Mutating a nanobody against a MoaD/ThiS family protein

The target was a MoaD/ThiS family protein from Methanococcoides.

Target sequence: MSTTIKVKIFPDTPDGQAINVPDGSTYEDLLNVMDINQELVILLNDGKAVPIDDVVIEGTVTILKAISGG

Starting nanobody, numbered sequentially along its chain: QVQLVESGGGLVQAGGSLKVSCAASGRPVSDYYMAWFRQAPGKEREFVSGIFNSDVSAYADSVKGRFTISRDNTKNTVSLQMDSLKPEDTAVYYCAAMRPRGLSLFSVSSMDYWGQGTQVTVSS

Folding the sequences together gives this model.
């Protein structure tokens, strides 16, 4: 079974893409699949910050690049 | 270096189905995130579907539920099954590959390798 979410990476892909993840996947699992270093990003689900160890739920996940010094 | 060759394009009536395929050579498809893009006359090339190294797939909203991407590591191919086709799906479909690297989704600027494209025409 899978859960469909919309994933956006700000500022690179503001339109986002629909991604199917296995049910029970965490936001950390999503970042690992996408080869994204969790230390470099902040995750929002429908505008609210989420812990990376939470189970993914329906919504629009926005991945914000955390840019040091910039 | 990987070389990508698309096939399977053609003319199909609206509501019909078509499968396009991408054969890779030089490197295994499993080394890359693989994607399909398309470009209609007068429009910019746009993302259609992608597949990560896992079973996880991504889709543009406009094709979600109608198109299915798959990868066959044994045949070294990536395919796009297109169902419920609409005239708006008429475009040249391009296979593309990117090396996995952080902070990216499937975008034209993030793709490292491109095929030559295959024409899909959906008549009403």
């Amino acid at each position: 079974m899978s859960t469909t979410i919309k994933v956006k990476i700000f500022p690179d892909t503001p339109d986002g893409q629909a991604i199917n993840v296995p049910d029970g996947s965490t936001y950390e699992d999503l970042l690992n699949v996408m080869d994204i270093n969790q230390e470099l990003v902040i995750l929002l689900n429908d505008g609210k910050a989420v812990p990376i160890d939470d189970v993914v739920i329906e919504g629009t996940v926005t991945i914000l690049k955390a840019i040091s010094g910039g | 270096q990987v070389q990508l060759v698309e096939s399977g394009g053609g003319l199909v009536q609206a509501g019909g189905s078509l499968k396009v395929s991408c054969a890779a050579s030089g490197r295994p498809v499993s080394d890359y995130y693989m994607a399909w893009f398309r470009q209609a006359p007068g429009k910019e090339r746009e993302f259609v579907s992608g597949i990560f190294n896992s079973d996880v797939s991504a889709y543009a909203d406009s094709v979600k539920g109608r198109f299915t991407i798959s990868r066959d590591n044994t045949k070294n191919t990536v395919s796009l099954q297109m169902d419920s086709l609409k005239p708006e799906d008429t475009a040249v479909y391009y296979c593309a590959a990117m090396r996995p690297r952080g902070l990216s989704l499937f975008s034209v600027s993030s793709m490292d390798y491109w095929g030559q494209g295959t024409q899909v025409t959906v008549s009403s």

All structures and binding outcomes here were predicted by computation, and none was measured.

The first variant mutated Ser104 to Gly in the nanobody's CDR3 loop, where serine grazed the target's Ile9 and Met34. The mutation was predicted to improve binding, and the variant became the incumbent, the design to build on and compare against. Gly104 also brushed target Ile36, the neighboring Arg101 and Gly102 gained backbone hydrogen bonds to target Asp35, and Leu105 reached target Ile19. The nanobody gave up a hydrogen bond from Tyr33 to target Met34 and the contact of Leu103 with target Lys65. Glycine, lacking a side chain, probably let the loop settle into a better shape.

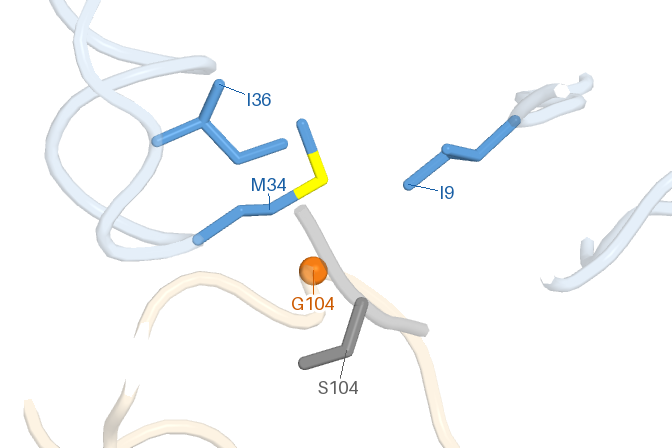
Ser104 to Gly beside target Ile9, Met34 and Ile36, with the old side chain gray, the new residue orange and the target's residues blue. Dashes in these pictures mark polar contacts in a single prediction; the description keeps to bonds found in a majority of the models.

Gly102 to Asp altered a CDR3 residue whose backbone bonded to target Asp35 and Lys65. By the model, this variant was less likely to bind. Asp102 only skimmed those residues and target Ile36, and Leu105 left target Ile19. A side chain may have disturbed the backbone fit, with repulsion from Asp35 perhaps adding to the cost.

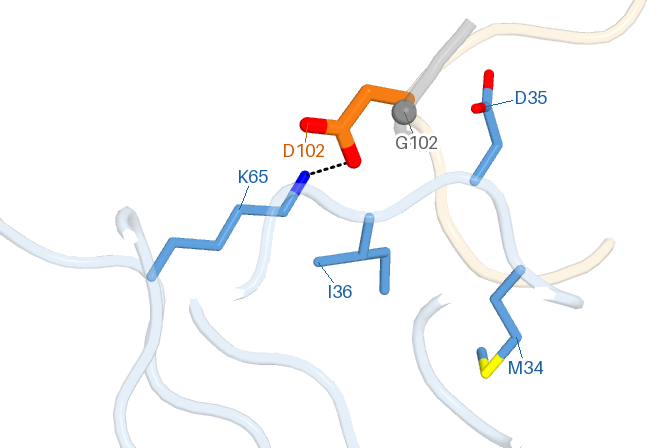
Gly102 to Asp, with target Met34, Asp35, Ile36 and Lys65.

Gly104, lying lightly against target Ile9, Met34 and Ile36, was mutated to Thr. This was predicted to impair binding severely. Despite new packing by the nanobody's Ser54 and Leu103, the Asp35 bonds and Ile19 contact gained on the target with glycine disappeared. Branched threonine probably forced the loop out of shape.

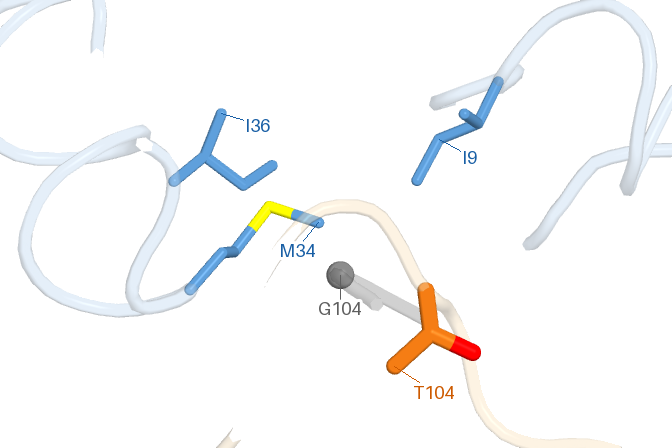
Gly104 to Thr, with target Ile9, Met34 and Ile36.

In CDR1, Tyr33 to Arg replaced a ring that hydrogen-bonded to the backbone of target Val33. Predicted binding was about the same, so Tyr33 stayed. Arginine bonded to and packed against target Met34 and formed a salt bridge with target Asp35, but Gly102 lost a bond to that aspartate. The gains and losses may have cancelled.

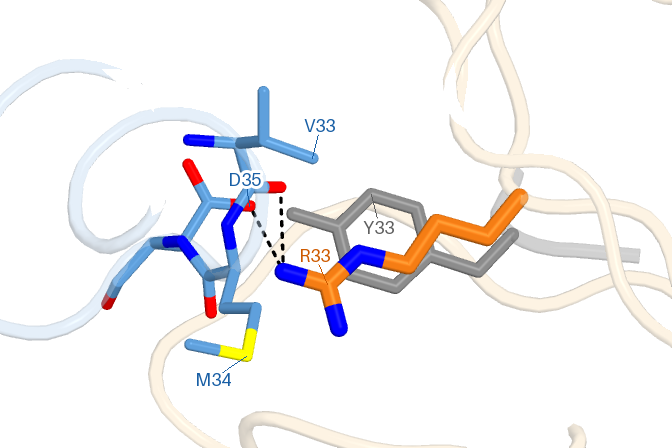
Tyr33 to Arg, with target Val33, Met34 and Asp35.

Tyr59 to Asn changed a CDR2 residue paired backbone to backbone with target Ala18. The model made this variant less likely to bind. The pairing survived, but Leu105 lost touch with target Val7, suggesting that the tyrosine ring supported the interface indirectly.

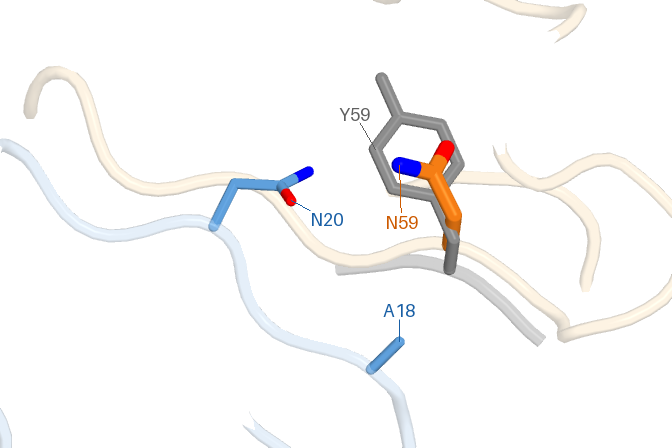
Tyr59 to Asn, with target Ala18 and Asn20.

Leu105 of CDR3, nestled among target Val7, Ile9, Thr13, Gln17, Ile19 and Met34, was mutated to Lys. The change was predicted to impair binding. Lysine kept only Thr13 and Gln17. The nanobody's Val56 and Ala58 gained packing, but it lost the Tyr59 bond to target Ala18, the Asp61 salt bridge to target Lys6 and the Arg101 bond to target Asp35. This largely nonpolar patch probably accommodated a charge poorly.

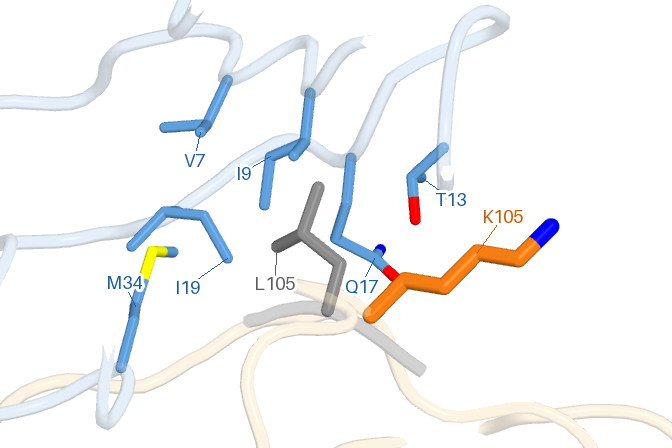
Leu105 to Lys, with target Val7, Ile9, Thr13, Gln17, Ile19 and Met34.

Ser57 to Ala removed a hydroxyl from a CDR2 residue whose backbone paired with that of target Asn20. Predicted binding hardly moved, and the incumbent stood. Alanine kept the same bond, so the hydroxyl seemed dispensable.

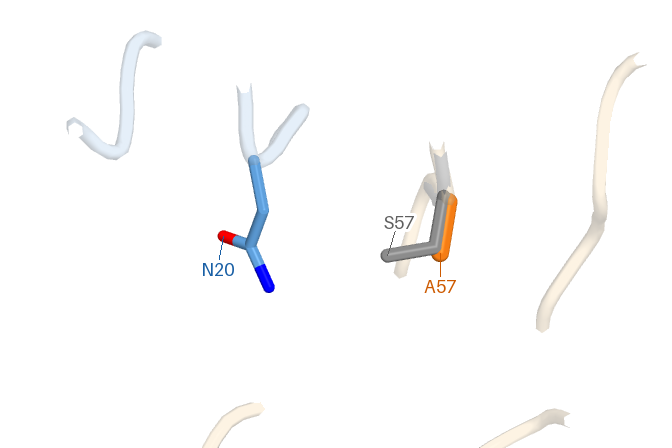
Ser57 to Ala, with target Asn20.

Gly102, with its backbone bonds to target Asp35 and Lys65, was next mutated to Arg. The variant was less likely to bind, by the model. Arginine rested against Asp35 in place of those bonds, and Arg101 also lost its bond there. Since both charges fared poorly, the likelier problem was having a side chain at all.

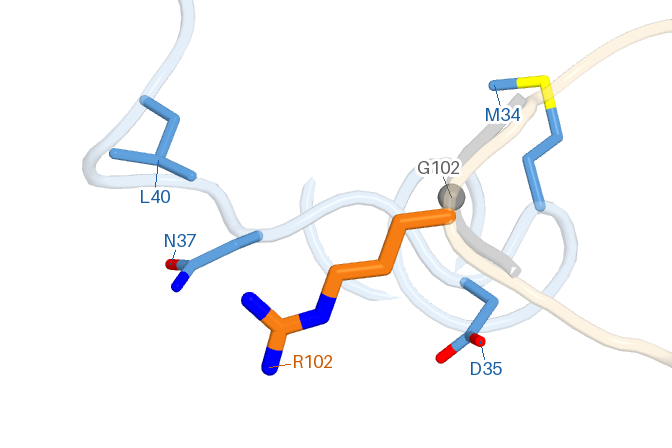
Gly102 to Arg, with target Met34, Asp35, Asn37 and Leu40.

Phe52 to Leu replaced a CDR2 ring that lay against target Val33 and Met34. It was predicted to impair binding greatly. The model could no longer place the nanobody with confidence, leaving no contacts to interpret. Leucine is also hydrophobic, but may have lacked the ring's breadth.

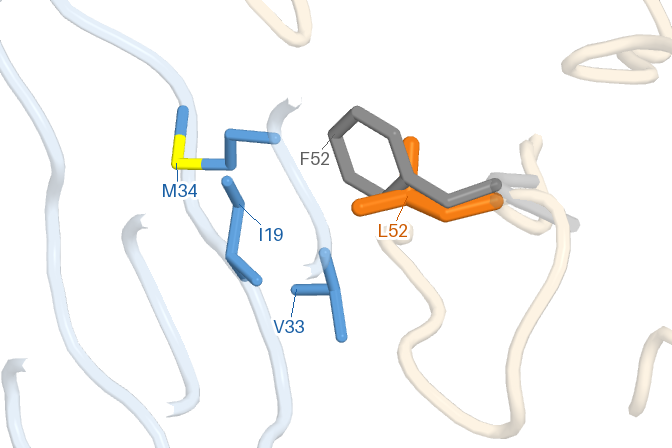
Phe52 to Leu, with target Ile19, Val33 and Met34.

Ser54 to Leu changed a CDR2 residue in faint contact with target Val33. By the model, this variant was more likely to bind, and it became the incumbent, carrying both Gly104 and Leu54. The leucine itself found no consistent partner, but nearby Asp55 now packed against target Pro22, and Val56 against target Val21. The benefit was probably indirect, through the loop's positioning.

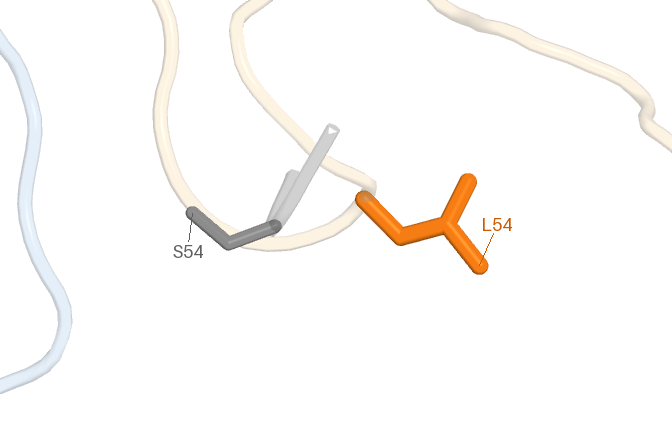
Ser54 to Leu, with the old binder laid onto the new pose and no target residue near enough to draw.

Ser57, still paired with the backbone of target Asn20, was mutated to Glu. This was predicted to impair binding. The pairing held, but the new contacts with target Val21 and Pro22 vanished. Where alanine had been tolerated, a longer, charged side chain may have displaced the loop.

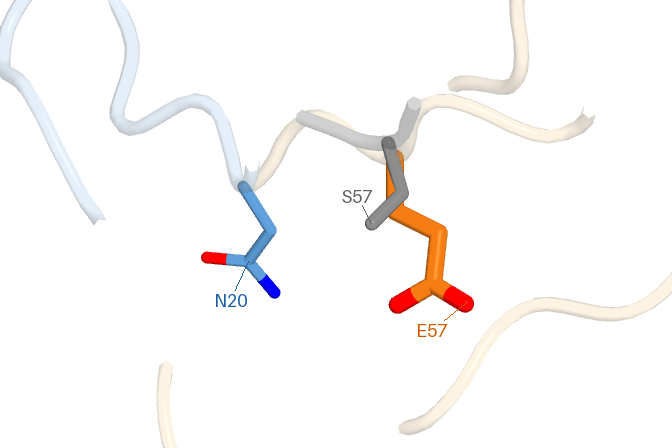
Ser57 to Glu, with target Asn20.

Gly104 to Asn put an amide where glycine brushed target Ile9, Met34 and Ile36. The model rated the variant far less likely to bind. Leu103 and Leu105 found extra contacts, but two bonds to target Asp35 and the packing against target Ile19 were lost. Even asparagine, which often adopts backbone angles typical of glycine, apparently could not substitute.

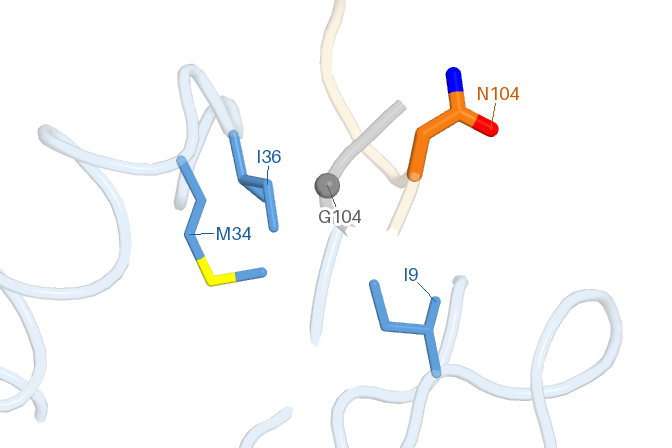
Gly104 to Asn, with target Ile9, Met34 and Ile36.

Leu103 to Tyr enlarged a CDR3 residue that just reached target Ile9 and Asp12. Predicted binding was essentially unchanged, and leucine was retained. Tyrosine added only a glancing contact with target Lys65, consistent with a peripheral position.

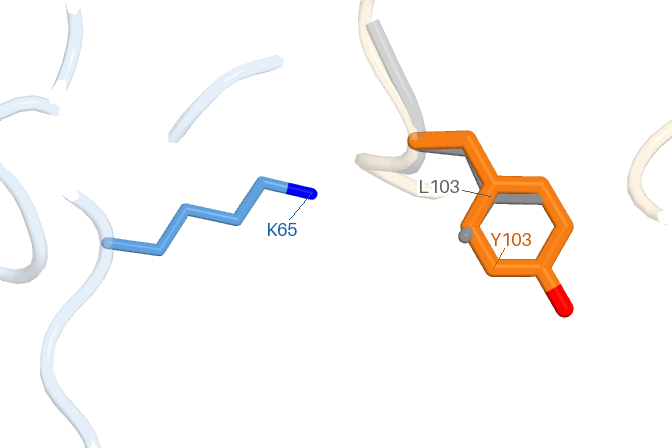
Leu103 to Tyr, with target Lys65.

Gly104 to Ser restored the original residue where glycine skimmed target Ile9, Met34 and Ile36. The reversion was predicted to impair binding sharply. Phe106 gained packing against target Gln17, but the same Asp35 bonds and Ile19 contact on the target went missing. Even a small side chain seemed too much here.

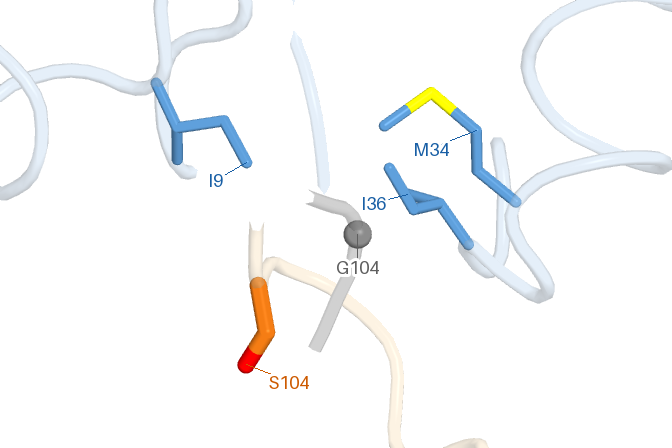
Gly104 to Ser, with target Ile9, Met34 and Ile36.

Asn53 of CDR2, which grazed target Val33, was mutated to Phe. The result was less likely to bind, by the model. The ring also only grazed Val33, and although Leu105 gained packing against target Met34, Asp55 left target Pro22. The extra bulk may have shifted CDR2.

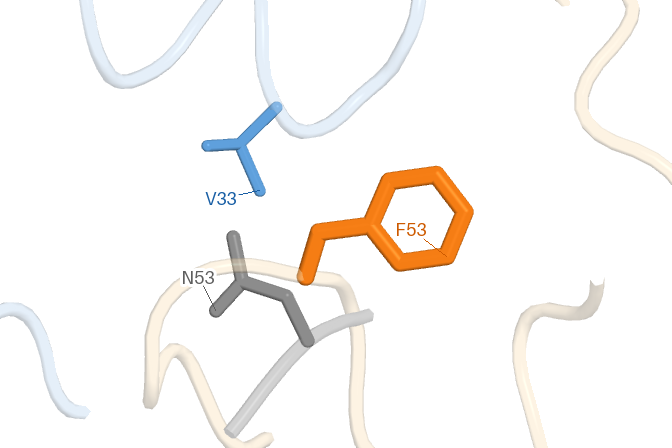
Asn53 to Phe, with target Val33.

Asn53 to Tyr placed a more polar ring at that same light contact with target Val33. It too was predicted to impair binding. Tyrosine engaged Val33 no further. The nanobody gained packing against target Val33 through Leu54 and Met34 through Leu105, but lost it at target Pro22 and Ile19. Both rings seemed to disturb their neighbors while adding little themselves.

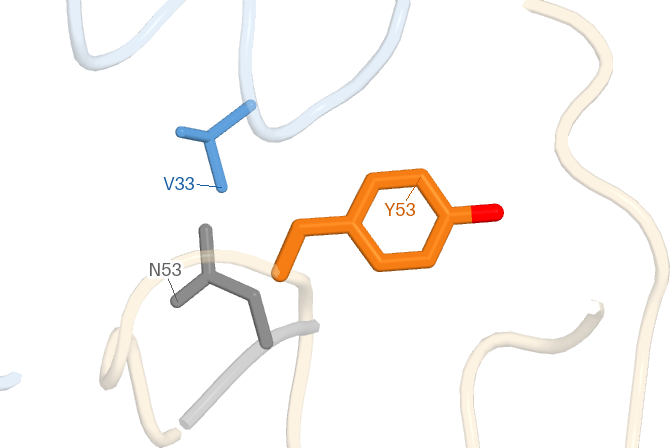
Asn53 to Tyr, with target Val33.

Asp55 to Arg reversed the charge of the CDR2 residue resting on target Pro22. The variant was about as likely to bind, by the model, and was not carried forward. Arginine kept the contact, which suggested that charge mattered little there.

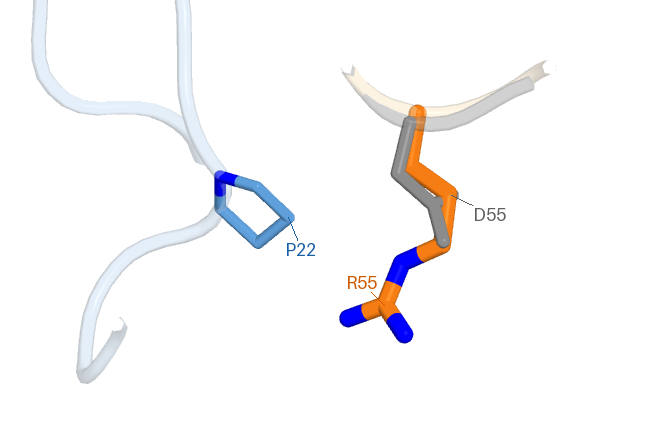
Asp55 to Arg, with target Pro22.

Ala58 to Tyr enlarged a CDR2 residue packed against target Ile19. The mutation was predicted to impair binding severely. No reliable complex emerged, so the cause was uncertain, but a ring probably could not fit where a methyl group had sat.

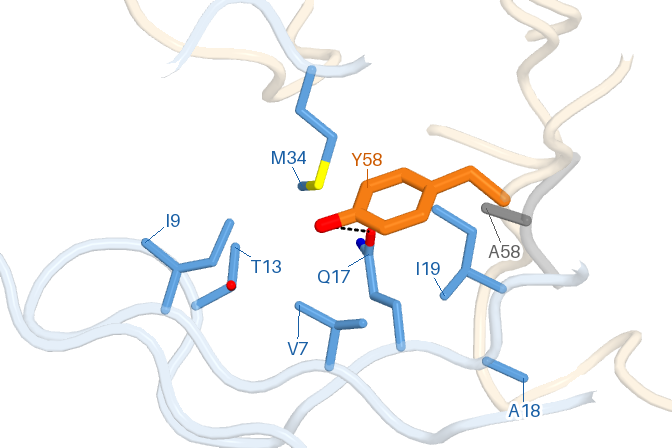
Ala58 to Tyr, with target Val7, Ile9, Thr13, Gln17, Ala18, Ile19 and Met34.

Gly104 to Leu offered a hydrophobic side chain to target Ile9, Met34 and Ile36, which glycine touched lightly. By the model, the variant was far less likely to bind. Leucine merely brushed the first two. New contacts from the nanobody's Asn53, Leu103 and Leu105 came with the familiar losses at target Asp35 and Ile19, again pointing to loop shape as the likely cause.

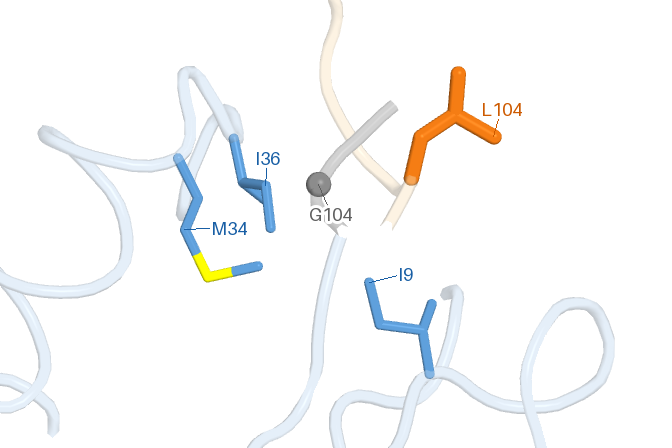
Gly104 to Leu, with target Ile9, Met34 and Ile36.

The best design overall combined Ser104 to Gly with Ser54 to Leu. It had a confidently predicted interface and, by the model, was far more likely to bind than the starting nanobody.

Final sequence: QVQLVESGGGLVQAGGSLKVSCAASGRPVSDYYMAWFRQAPGKEREFVSGIFNLDVSAYADSVKGRFTISRDNTKNTVSLQMDSLKPEDTAVYYCAAMRPRGLGLFSVSSMDYWGQGTQVTVSS

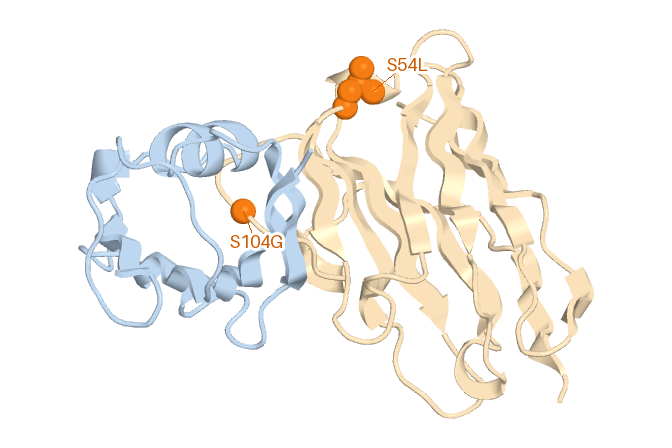
The final complex, with the target pale blue, the nanobody pale orange and the side chains that differ from the start as orange spheres.

The predictions favored a binder that covered the target's nonpolar surface with well-sized side chains: aromatic Phe52 against Ile19, Val33 and Met34, small Ala58 against Ile19, and hydrophobic Leu105 against Val7, Ile9 and Ile19. Around these, the binder's Ser57, Tyr59, Arg101, Gly102 and Phe106 made backbone hydrogen bonds to target Asn20, Ala18, Asp35 and Gln17. Framework residues Phe47 and Asp61 met target Gln17 and Lys6 but were never varied.

The model also favored residues that seemed to set loop shape: glycine at binder positions 102 and 104, and leucine at 54, which brought contacts with target Val21 and Pro22. It preferred a small residue at 57 and tyrosine over asparagine at 59, while 33, 55 and 103 each tolerated the one alternative tried. It disfavored every side chain tested at 102 and 104, lysine at 105, glutamate at 57, aromatic rings at 53 and 58, and loss of the ring at 52.